Researcher: An arginine beside a proline in a loop marks this site on the target, UniProt Q56419. The binder is a 104-residue helical minibinder.

Target: MEGRTLEEVQEEVFKRHGVLVPKKELEDLAKALEEAGLLLTEKVEARLKEEEEKLKRERPMRLAGLSYPEGEREARAFLEAFRASYPGEGEEARVLLMPHLEPSRVPEVYGAALAALEKTPPPERIYLVGVAHRPLKEKAAALPVPFQTPFGPALPDLPALQALDALLPFELFNTPLAFREEHSLELPLFFLKGRFPEARVLPLLVARRSPELGEALKVVLRDFPGLLVLAVDLSHVGPRFGDTPLTRTLAEEARRRDLGFLERLAEGEPEAALAFLGANPTRIDGVEVVASLLPLLRERKGKVLAHRLDLEAPTLSAVGAGTLVL

Starting binder: SMEEKIRELAEKLAKLAQELAELAAQGEDPEELEKKMEEFIRVVLELHELDKEKNNPEAEYWLEMTIELVWEFLDAFREGNVEDAVELLMYIAEAAEFLAEALS

The two are predicted to dock like this:
């Protein structure tokens, strides 16, 4: 009969704890790191310093050819295909919640965002608020430089960014490297720039709850009106996120939790939406953004246009994505 | 206390991540690195189990950041992106240090 190998034992640990590290991968990693040694660390540090200096001038595309086409013509066709994947009509948005998950995984959710943008008068500027996936020095950050897209550079709204910085108790322009690979800005920006090529952008990241950010943005939006975009994902469930393997029941619960959260936001009740999540054992990727922006979400009614819980079969895990207009 | 345990694990994780990134101390021996990687994974798993205590929002944030960075590290390794893996170990060390500070 079959004996258990080290790989089989490690696979069982993965199923229980969401981590799989076969012995061969550890051996290969150890060999690669040993061969690189101190020079690899110094090389990485030098690269990061060089890239930080470049990010003070522009933010290049990182996901072109991977998540969306590099060429403008192909990128335009990509937008149209995504719009076609959502057969419904949108509604005008003053606030748009949309995902930052890989677009090909949730095409109709991005299509719903495009449908909302079709109903939205072209804004002078877009306040694009994503989720920091790297440590920030402060609770939030911005990068006041052009972000490259296949549709040309998305130019920063420097007067609005400077006004925002002046209202905060911390320097807003504090962690350029956190923007280098931040897909929660780049992926939504592709869709926004494609639909609103003349809009300037305020590219913002939230790491931790910042009530001061929400209050400052409320003031800045009076003088610099624009579209507010919350670029956030929803429920994270399964072993990759510290839960048991995803079952049909857990998926149904996650979907219900996502929709309950979105529907309370759509009723203009962001505090109730946060309270609804209170006892959940898993997280929603947008919580820190919503909690920071309460003054901008209160009493603003709207509609949920789309939702999908995207299944990640290799990890028995899932991530929720939704489109909400307020 | 639970917070003291999490703090001790976070400090240990930051040190392990830094040691894994700084192989120039030349452990002479892939077996030592493999042993440290196994310990690193075990500490991550222990932190996952303790993540269920939600009494400190700052610590909850840094713990969740640390866990997400570990997943990115494993993905970079599986794709053969060694430089990216080393970079992610540096971010993991930073996030784990902030976690420990939040619990001080």
């Amino acid at each position: 009969m079959e004996g258990r190998t080290l790989e089989e034992v490690q696979e069982e640990v993965f199923k229980r704890h969401g981590v799989l590290v076969p012995k061969k991968e550890l051996e290969d990693l150890a060999k690669a790191l040993e061969e690189a040694g101190l020079l690899l660390t110094e090389k990485v540090e030098a690269r990061l310093k060089e890239e930080e200096e470049k990010l003070k001038r522009e933010r290049p595309m990182r996901l072109a050819g991977l998540s969306y086409p590099e060429g403008e013509r192909e990128a335009r066709a990509f937008l149209e295909a995504f719009r076609a994947s959502y057969p419904g009509e949108g509604e005008e948005a003053r606030v748009l919640l949309m995902p930052h998950l890989e677009p090909s995984r949730v095409p109709e959710v991005y299509g719903a965002a495009l449908a909302a943008l079709e109903k939205t008068p072209p804004p002078e500027r877009i306040y694009l608020v994503g989720v920091a996936h790297r440590p920030l020095k402060e609770k939030a950050a911005a990068l006041p430089v052009p972000f490259q897209t296949p549709f040309g550079p998305a130019l920063p709204d420097l007067p609005a960014l400077q006004a925002l910085d002046a209202l905060l108790p911390f320097e807003l322009f504090n962690t350029p490297l956190a923007f280098r690979e931040e897909h929660s800005l780049e992926l939504p920006l592709f869709f926004l720039k494609g639909r609103f090529p003349e809009a300037r952008v305020l590219p913002l990241l939230v790491a931790r709850r910042s009530p001061e950010l929400g209050e400052a943005l409320k003031v800045v939006l009076r003088d610099f009106p624009g579209l507010l975009v919350l670029a956030v994902d929803l429920s994270h469930v399964g072993p990759r996120f510290g839960d048991t393997p995803l079952t049909r029941t857990l998926a149904e619960e996650a979907r219900r939790r996502d929709l309950g959260f979105l529907e309370r936001l759509a009723e203009g009740e962001p505090e109730a939406a946060l309270a609804f999540l209170g006892a959940n054992p898993t997280r929603i990727d947008g919580v820190e953004v919503v909690a920071s922006l309460l003054p901008l979400l209160r009493e603003r009614k709207g509609k949920v246009l789309a939702h999908r819980l995207d299944l990640e079969a290799p990890t028995l895990s899932a991530v929720g994505a939704g489109t909400l207009v307020l | 206390s639970m917070e003291e345990k999490i703090r001790e694990l976070a400090e240990k994780l930051a040190k392990l991540a830094q040691e894994l990134a700084e192989l120039a101390a030349q452990g002479e021996d892939p077996e030592e690195l493999e042993k440290k990687m196994e310990e690193f994974i075990r500490v991550v798993l222990e932190l996952h189990e303790l993540d269920k205590e939600k009494n400190n929002p700052e610590a909850e944030y840094w713990l969740e950041m640390t866990i997400e960075l570990v997943w990115e590290f494993l993905d970079a390794f599986r794709e053969g992106n060694v430089e990216d893996a080393v970079e992610l170990l540096m971010y993991i060390a930073e996030a784990a240090e902030f976690l420990a500070e939040a619990l001080s």

Modeller: That is target R134, which forms a salt bridge with binder E72 and lies against binder Y91. All structures and binding outcomes here are computer predictions, not measurements.

Researcher: What does E68Q+W71T+E87D do to the starting binder?

Modeller: It is predicted to impair binding, with some doubt, so the start remains the baseline. In helix 3, Q68 touches target H133, giving up glutamate's salt bridge to target R283 and its packing on F241. T71 stays against target R240 and adds a backbone hydrogen bond. In helix 4, the shorter D87 still pairs with target R47 and R180, but leaves L48 and nears the like-charged E181. Lost packing and poorer charge pairing could both contribute.

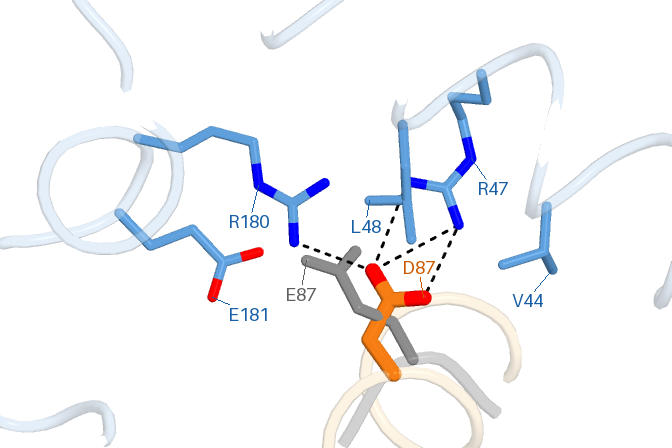
Binder E87D with target V44, R47, L48, R180 and E181, showing the old side chain in gray, the new in orange and the target in blue. Throughout, dashed lines are the polar contacts of just the one model drawn; the text counts only contacts that most of the models share.

Researcher: What about H48Y+D51T+K54M+F98M?

Modeller: This mutant is predicted to improve binding and becomes the baseline. In helix 2, H48 lies against target G242. Tyrosine keeps that contact, reaches target V13, H17 and V19, and hydrogen-bonds to the backbone of P239. Its larger ring plausibly spans the gap between a target helix and loop. Binder loop positions 51 and 54 have no lasting contacts before or after, and position 98 in helix 4 loses a faint touch on target P135. Y48 is the likeliest contributor, though it is not isolated.

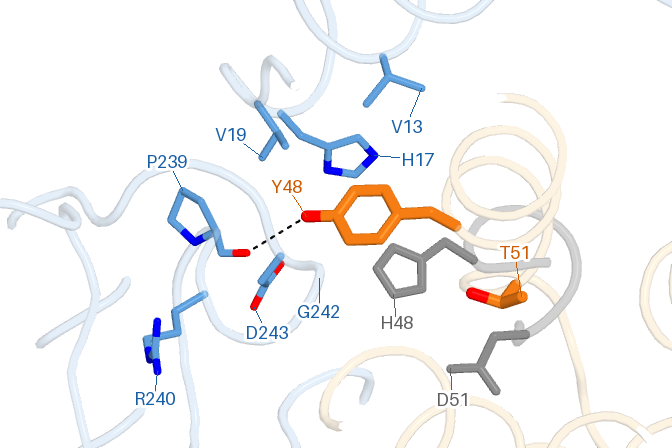
Binder H48Y+D51T with target V13, H17, V19, P239 and G242.

Researcher: And E83Y?

Modeller: On its own it is predicted to impair binding, and it is dropped. Either side chain at this helix 4 position rests against target L40, K43 and V44, but only glutamate forms salt bridges with K43 and R47. The binder also shifts on the target. I infer that a neutral ring cannot replace the negative charge here.

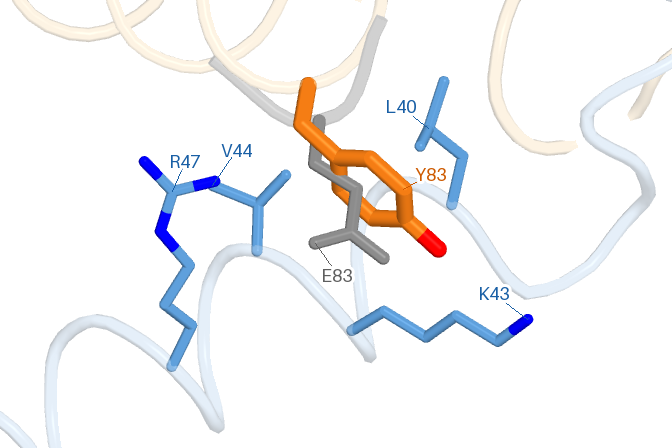
Binder E83Y with target L40, K43, V44 and R47.

Researcher: How does M54K+E64Q+S104D fare?

Modeller: The prediction is that it probably impairs binding, so the baseline stands. In helix 3, Q64 turns a salt bridge with target R283 into a hydrogen bond. Binder loop positions 54 and 104 hold no stable contact either way. Elsewhere, binder I41 leaves target V21, so the cause need not lie at position 64.

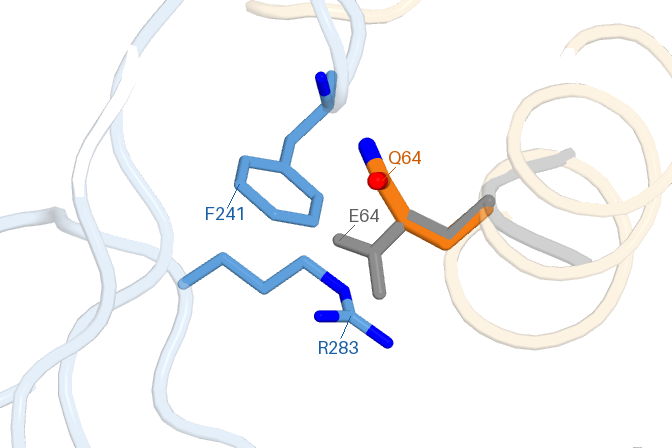
Binder E64Q with target F241 and R283.

Researcher: What happens with A25G+Y61H?

Modeller: Binding is predicted to improve, and both substitutions carry forward. In helix 1, A25 only grazes target G37, L38 and T41, whereas G25 makes a backbone hydrogen bond to T41. Removing the methyl may let the backbone approach. In helix 3, H61 keeps tyrosine's packing against target A207 and R208 and adds a hydrogen bond to the A207 backbone. Either change could matter.

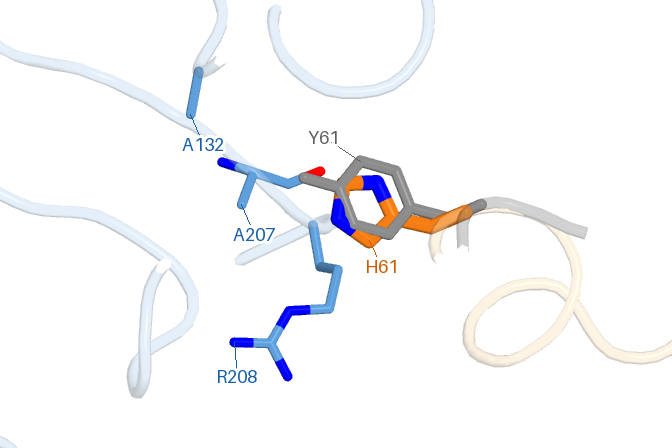
Binder Y61H with target A132, A207 and R208.

Researcher: And H61Y+E64Q?

Modeller: Predicted binding is about the same, so the baseline stays. Binder Y61 loses the hydrogen bond to target A207. Binder Q64 trades the salt bridge with target R283 for a hydrogen bond to the backbone of F241. Either the lost interactions matter little or new ones compensate.

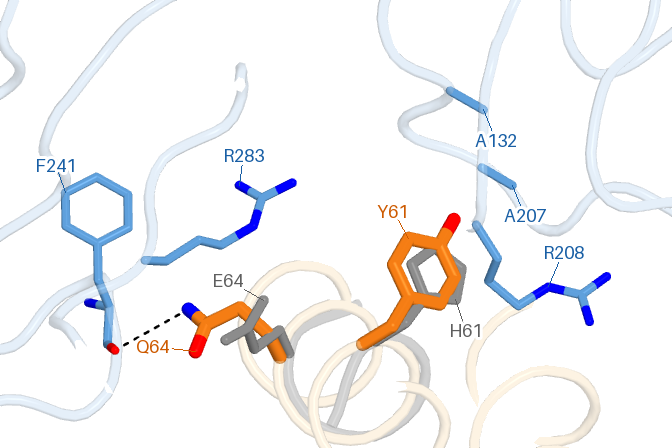
Binder H61Y+E64Q with target A207, R208, F241 and R283.

Researcher: What does M37L+T51D+K52R do?

Modeller: It is predicted to improve binding slightly and becomes the baseline. In helix 2, the branched L37 keeps methionine's contact with target L29 and exchanges L26 for A30. In the binder's loop, D51 loses threonine's contact with target G242, while R52 merely brushes G242 and lacks lysine's salt bridge to target D243. Leucine may fit the hydrophobic helix face better, but the contacts do not clearly explain the gain.

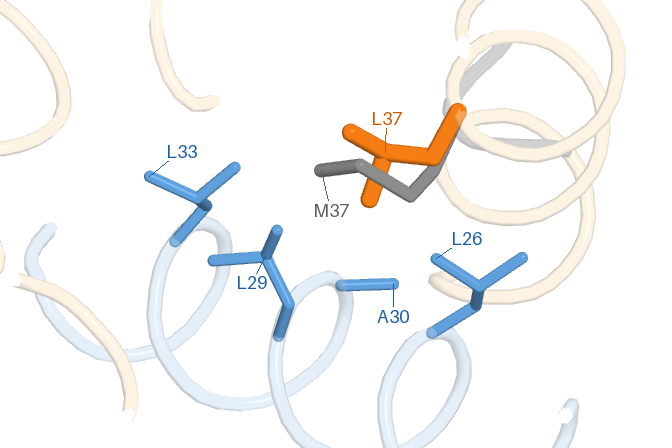
Binder M37L with target L26, L29, A30 and L33.

Researcher: What about E64Y?

Modeller: It leaves predicted binding essentially unchanged and is not kept. Tyrosine still lies against target R283, without glutamate's salt bridge. As a lone substitution, it suggests that this charge pair is dispensable.

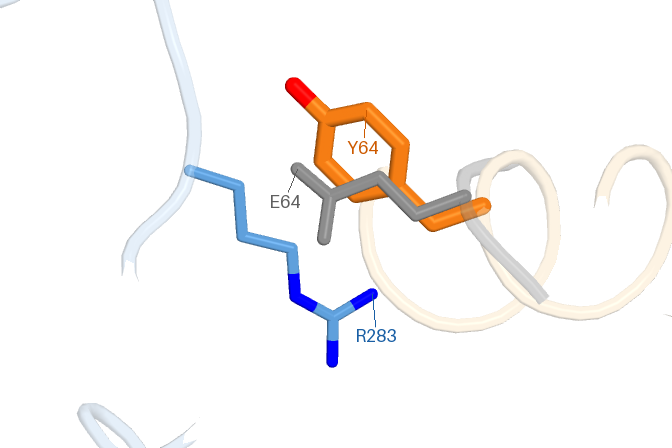
Binder E64Y with target R283.

Researcher: How does Q26D+H61Y+M98R fare?

Modeller: No real change in binding is predicted, and the baseline holds. Position 26 in helix 1 skims target L38 either way, and binder Y61 again loses its hydrogen bond. Unlike methionine, binder R98 reaches the backbone of target L136 with a hydrogen bond, but it also nears target R208, where repulsion may offset that.

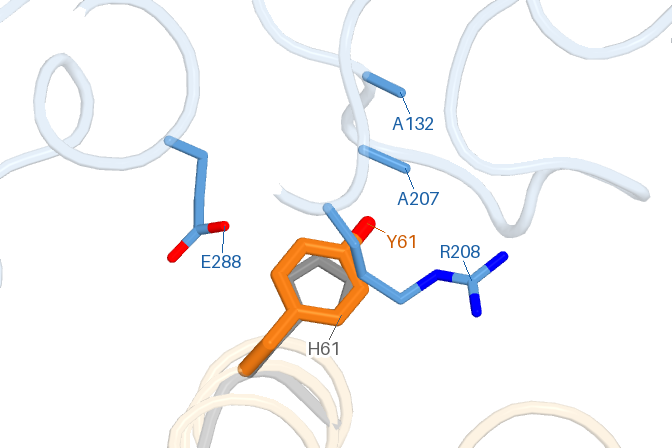
Binder H61Y with target A132, A207, R208 and E288.

Researcher: And H61Y+L74M?

Modeller: Predicted binding stays level, so neither is adopted. Binder Y61 retains the packing but not the hydrogen bond. In helix 3, L74 grazes target V21, and M74 grazes V21 and E25, probably too lightly to matter.

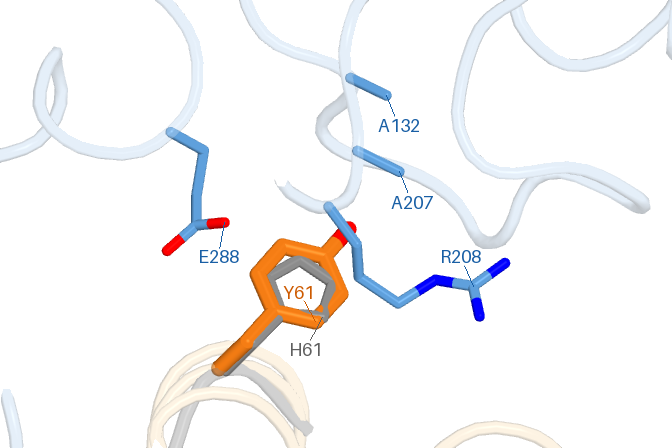
Binder H61Y beside target A132, A207, R208 and E288.

Researcher: What about H61Y+M98R?

Modeller: This mutant is predicted to bind about as well as the baseline, which stays. As before, the hydrogen bond to target A207 goes, and binder R98 bonds to target L136 while approaching R208. Leaving out Q26D makes no evident difference.

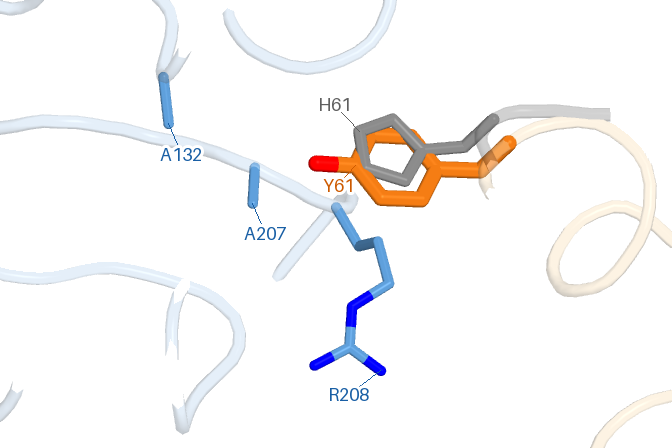
Binder H61Y with target A132, A207 and R208.

Researcher: And E34K+M98R?

Modeller: The pair is predicted to improve binding slightly, and both join the baseline. In helix 2, E34 sits against the like-charged target E27, and lysine turns that repulsion into a salt bridge. Binder R98 sits near target R208, here without the bond to L136. Since the other mutants carrying M98R show no gain, the charge reversal is the likelier cause, though it never appears alone.

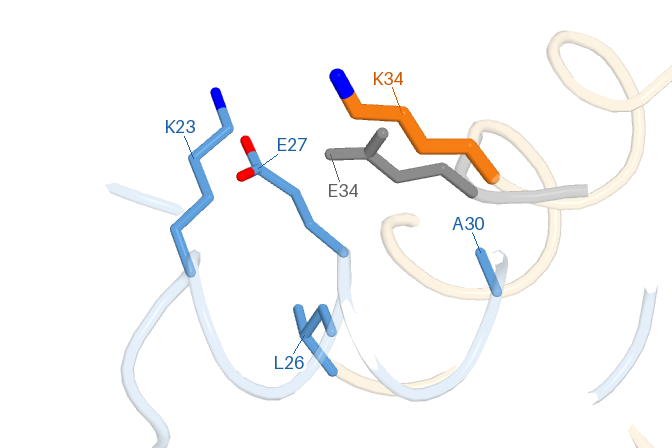
Binder E34K with target K23, L26, E27 and A30.

Researcher: What happens with H61Y+M65L?

Modeller: Binding is predicted to hold steady, and neither is kept. In helix 3, L65 retains methionine's contacts with target H133 and P135 but loses R134, while binder Y61 lacks its hydrogen bond. The salt bridge from binder K34 also disappears, which cautions against giving it much weight.

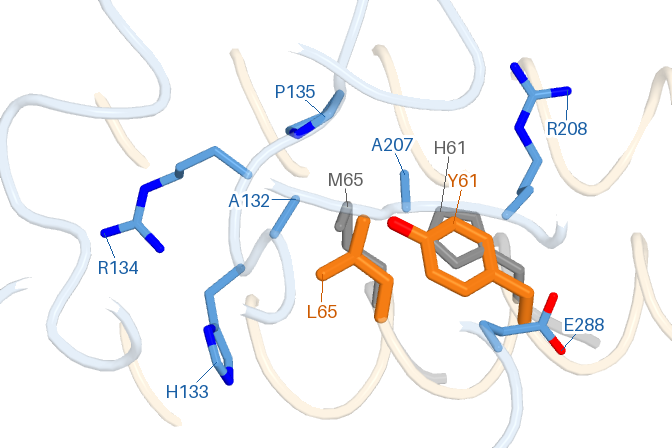
Binder H61Y+M65L with target H133, R134, P135, A207 and R208.

Researcher: How does Q26D+E31D+L74M fare?

Modeller: It makes little difference to predicted binding, so the baseline remains. Binder position 26 still skims target L38, position 31 in helix 2 has no lasting contact with either acid, and M74 adds only a light touch on target E25. All three seem peripheral.

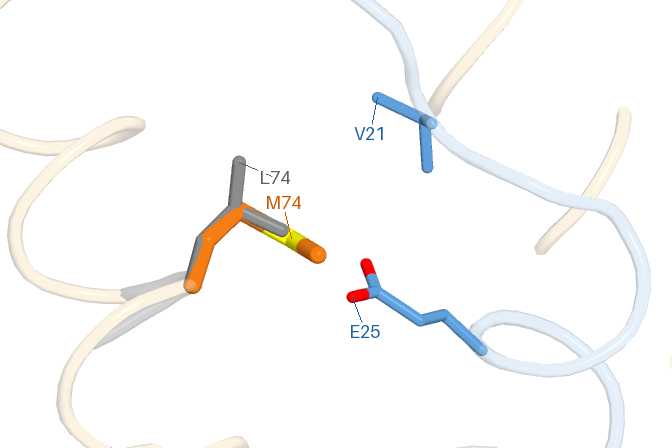
Binder L74M with target V21 and E25.

Researcher: Which design is best overall?

Modeller: The one carrying A25G+E34K+M37L+H48Y+K52R+K54M+Y61H+F98R, with position 51 back at aspartate. It is predicted to bind far better than the start, and its interface is modelled with confidence.

Final binder: SMEEKIRELAEKLAKLAQELAELAGQGEDPEELKKKLEEFIRVVLELYELDREMNNPEAEHWLEMTIELVWEFLDAFREGNVEDAVELLMYIAEAAERLAEALS

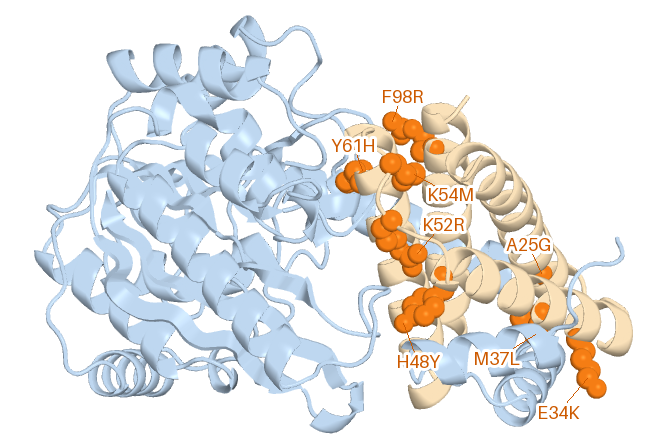
The whole final complex, with the target pale blue, the binder pale orange and side chains that differ from the start as orange spheres.

Researcher: What does this target want from a binder?

Modeller: On binder helix 2, the predictions favor tyrosine at 48, reaching from target V13 to P239, and more modestly leucine at 37 and a positive charge at 34, opposite target E27. They also favor glycine at binder 25 together with histidine at 61. Mutants restoring Y61 repeatedly change little, which hints that glycine matters more. All these preferences are inferred from grouped substitutions.

The modelled interface also rests on binder positions that are never varied: W62, Y91 and E72 around target R134 and P135, F73 and F77 against target L29, and V86 and M90 against target V44.

The clearest thing to avoid is swapping the acid at binder 83, beside target K43 and R47, for a neutral aromatic. The predictions also lean against changing binder E68, W71 and E87 together, whereas position 64 tolerates losing its charge.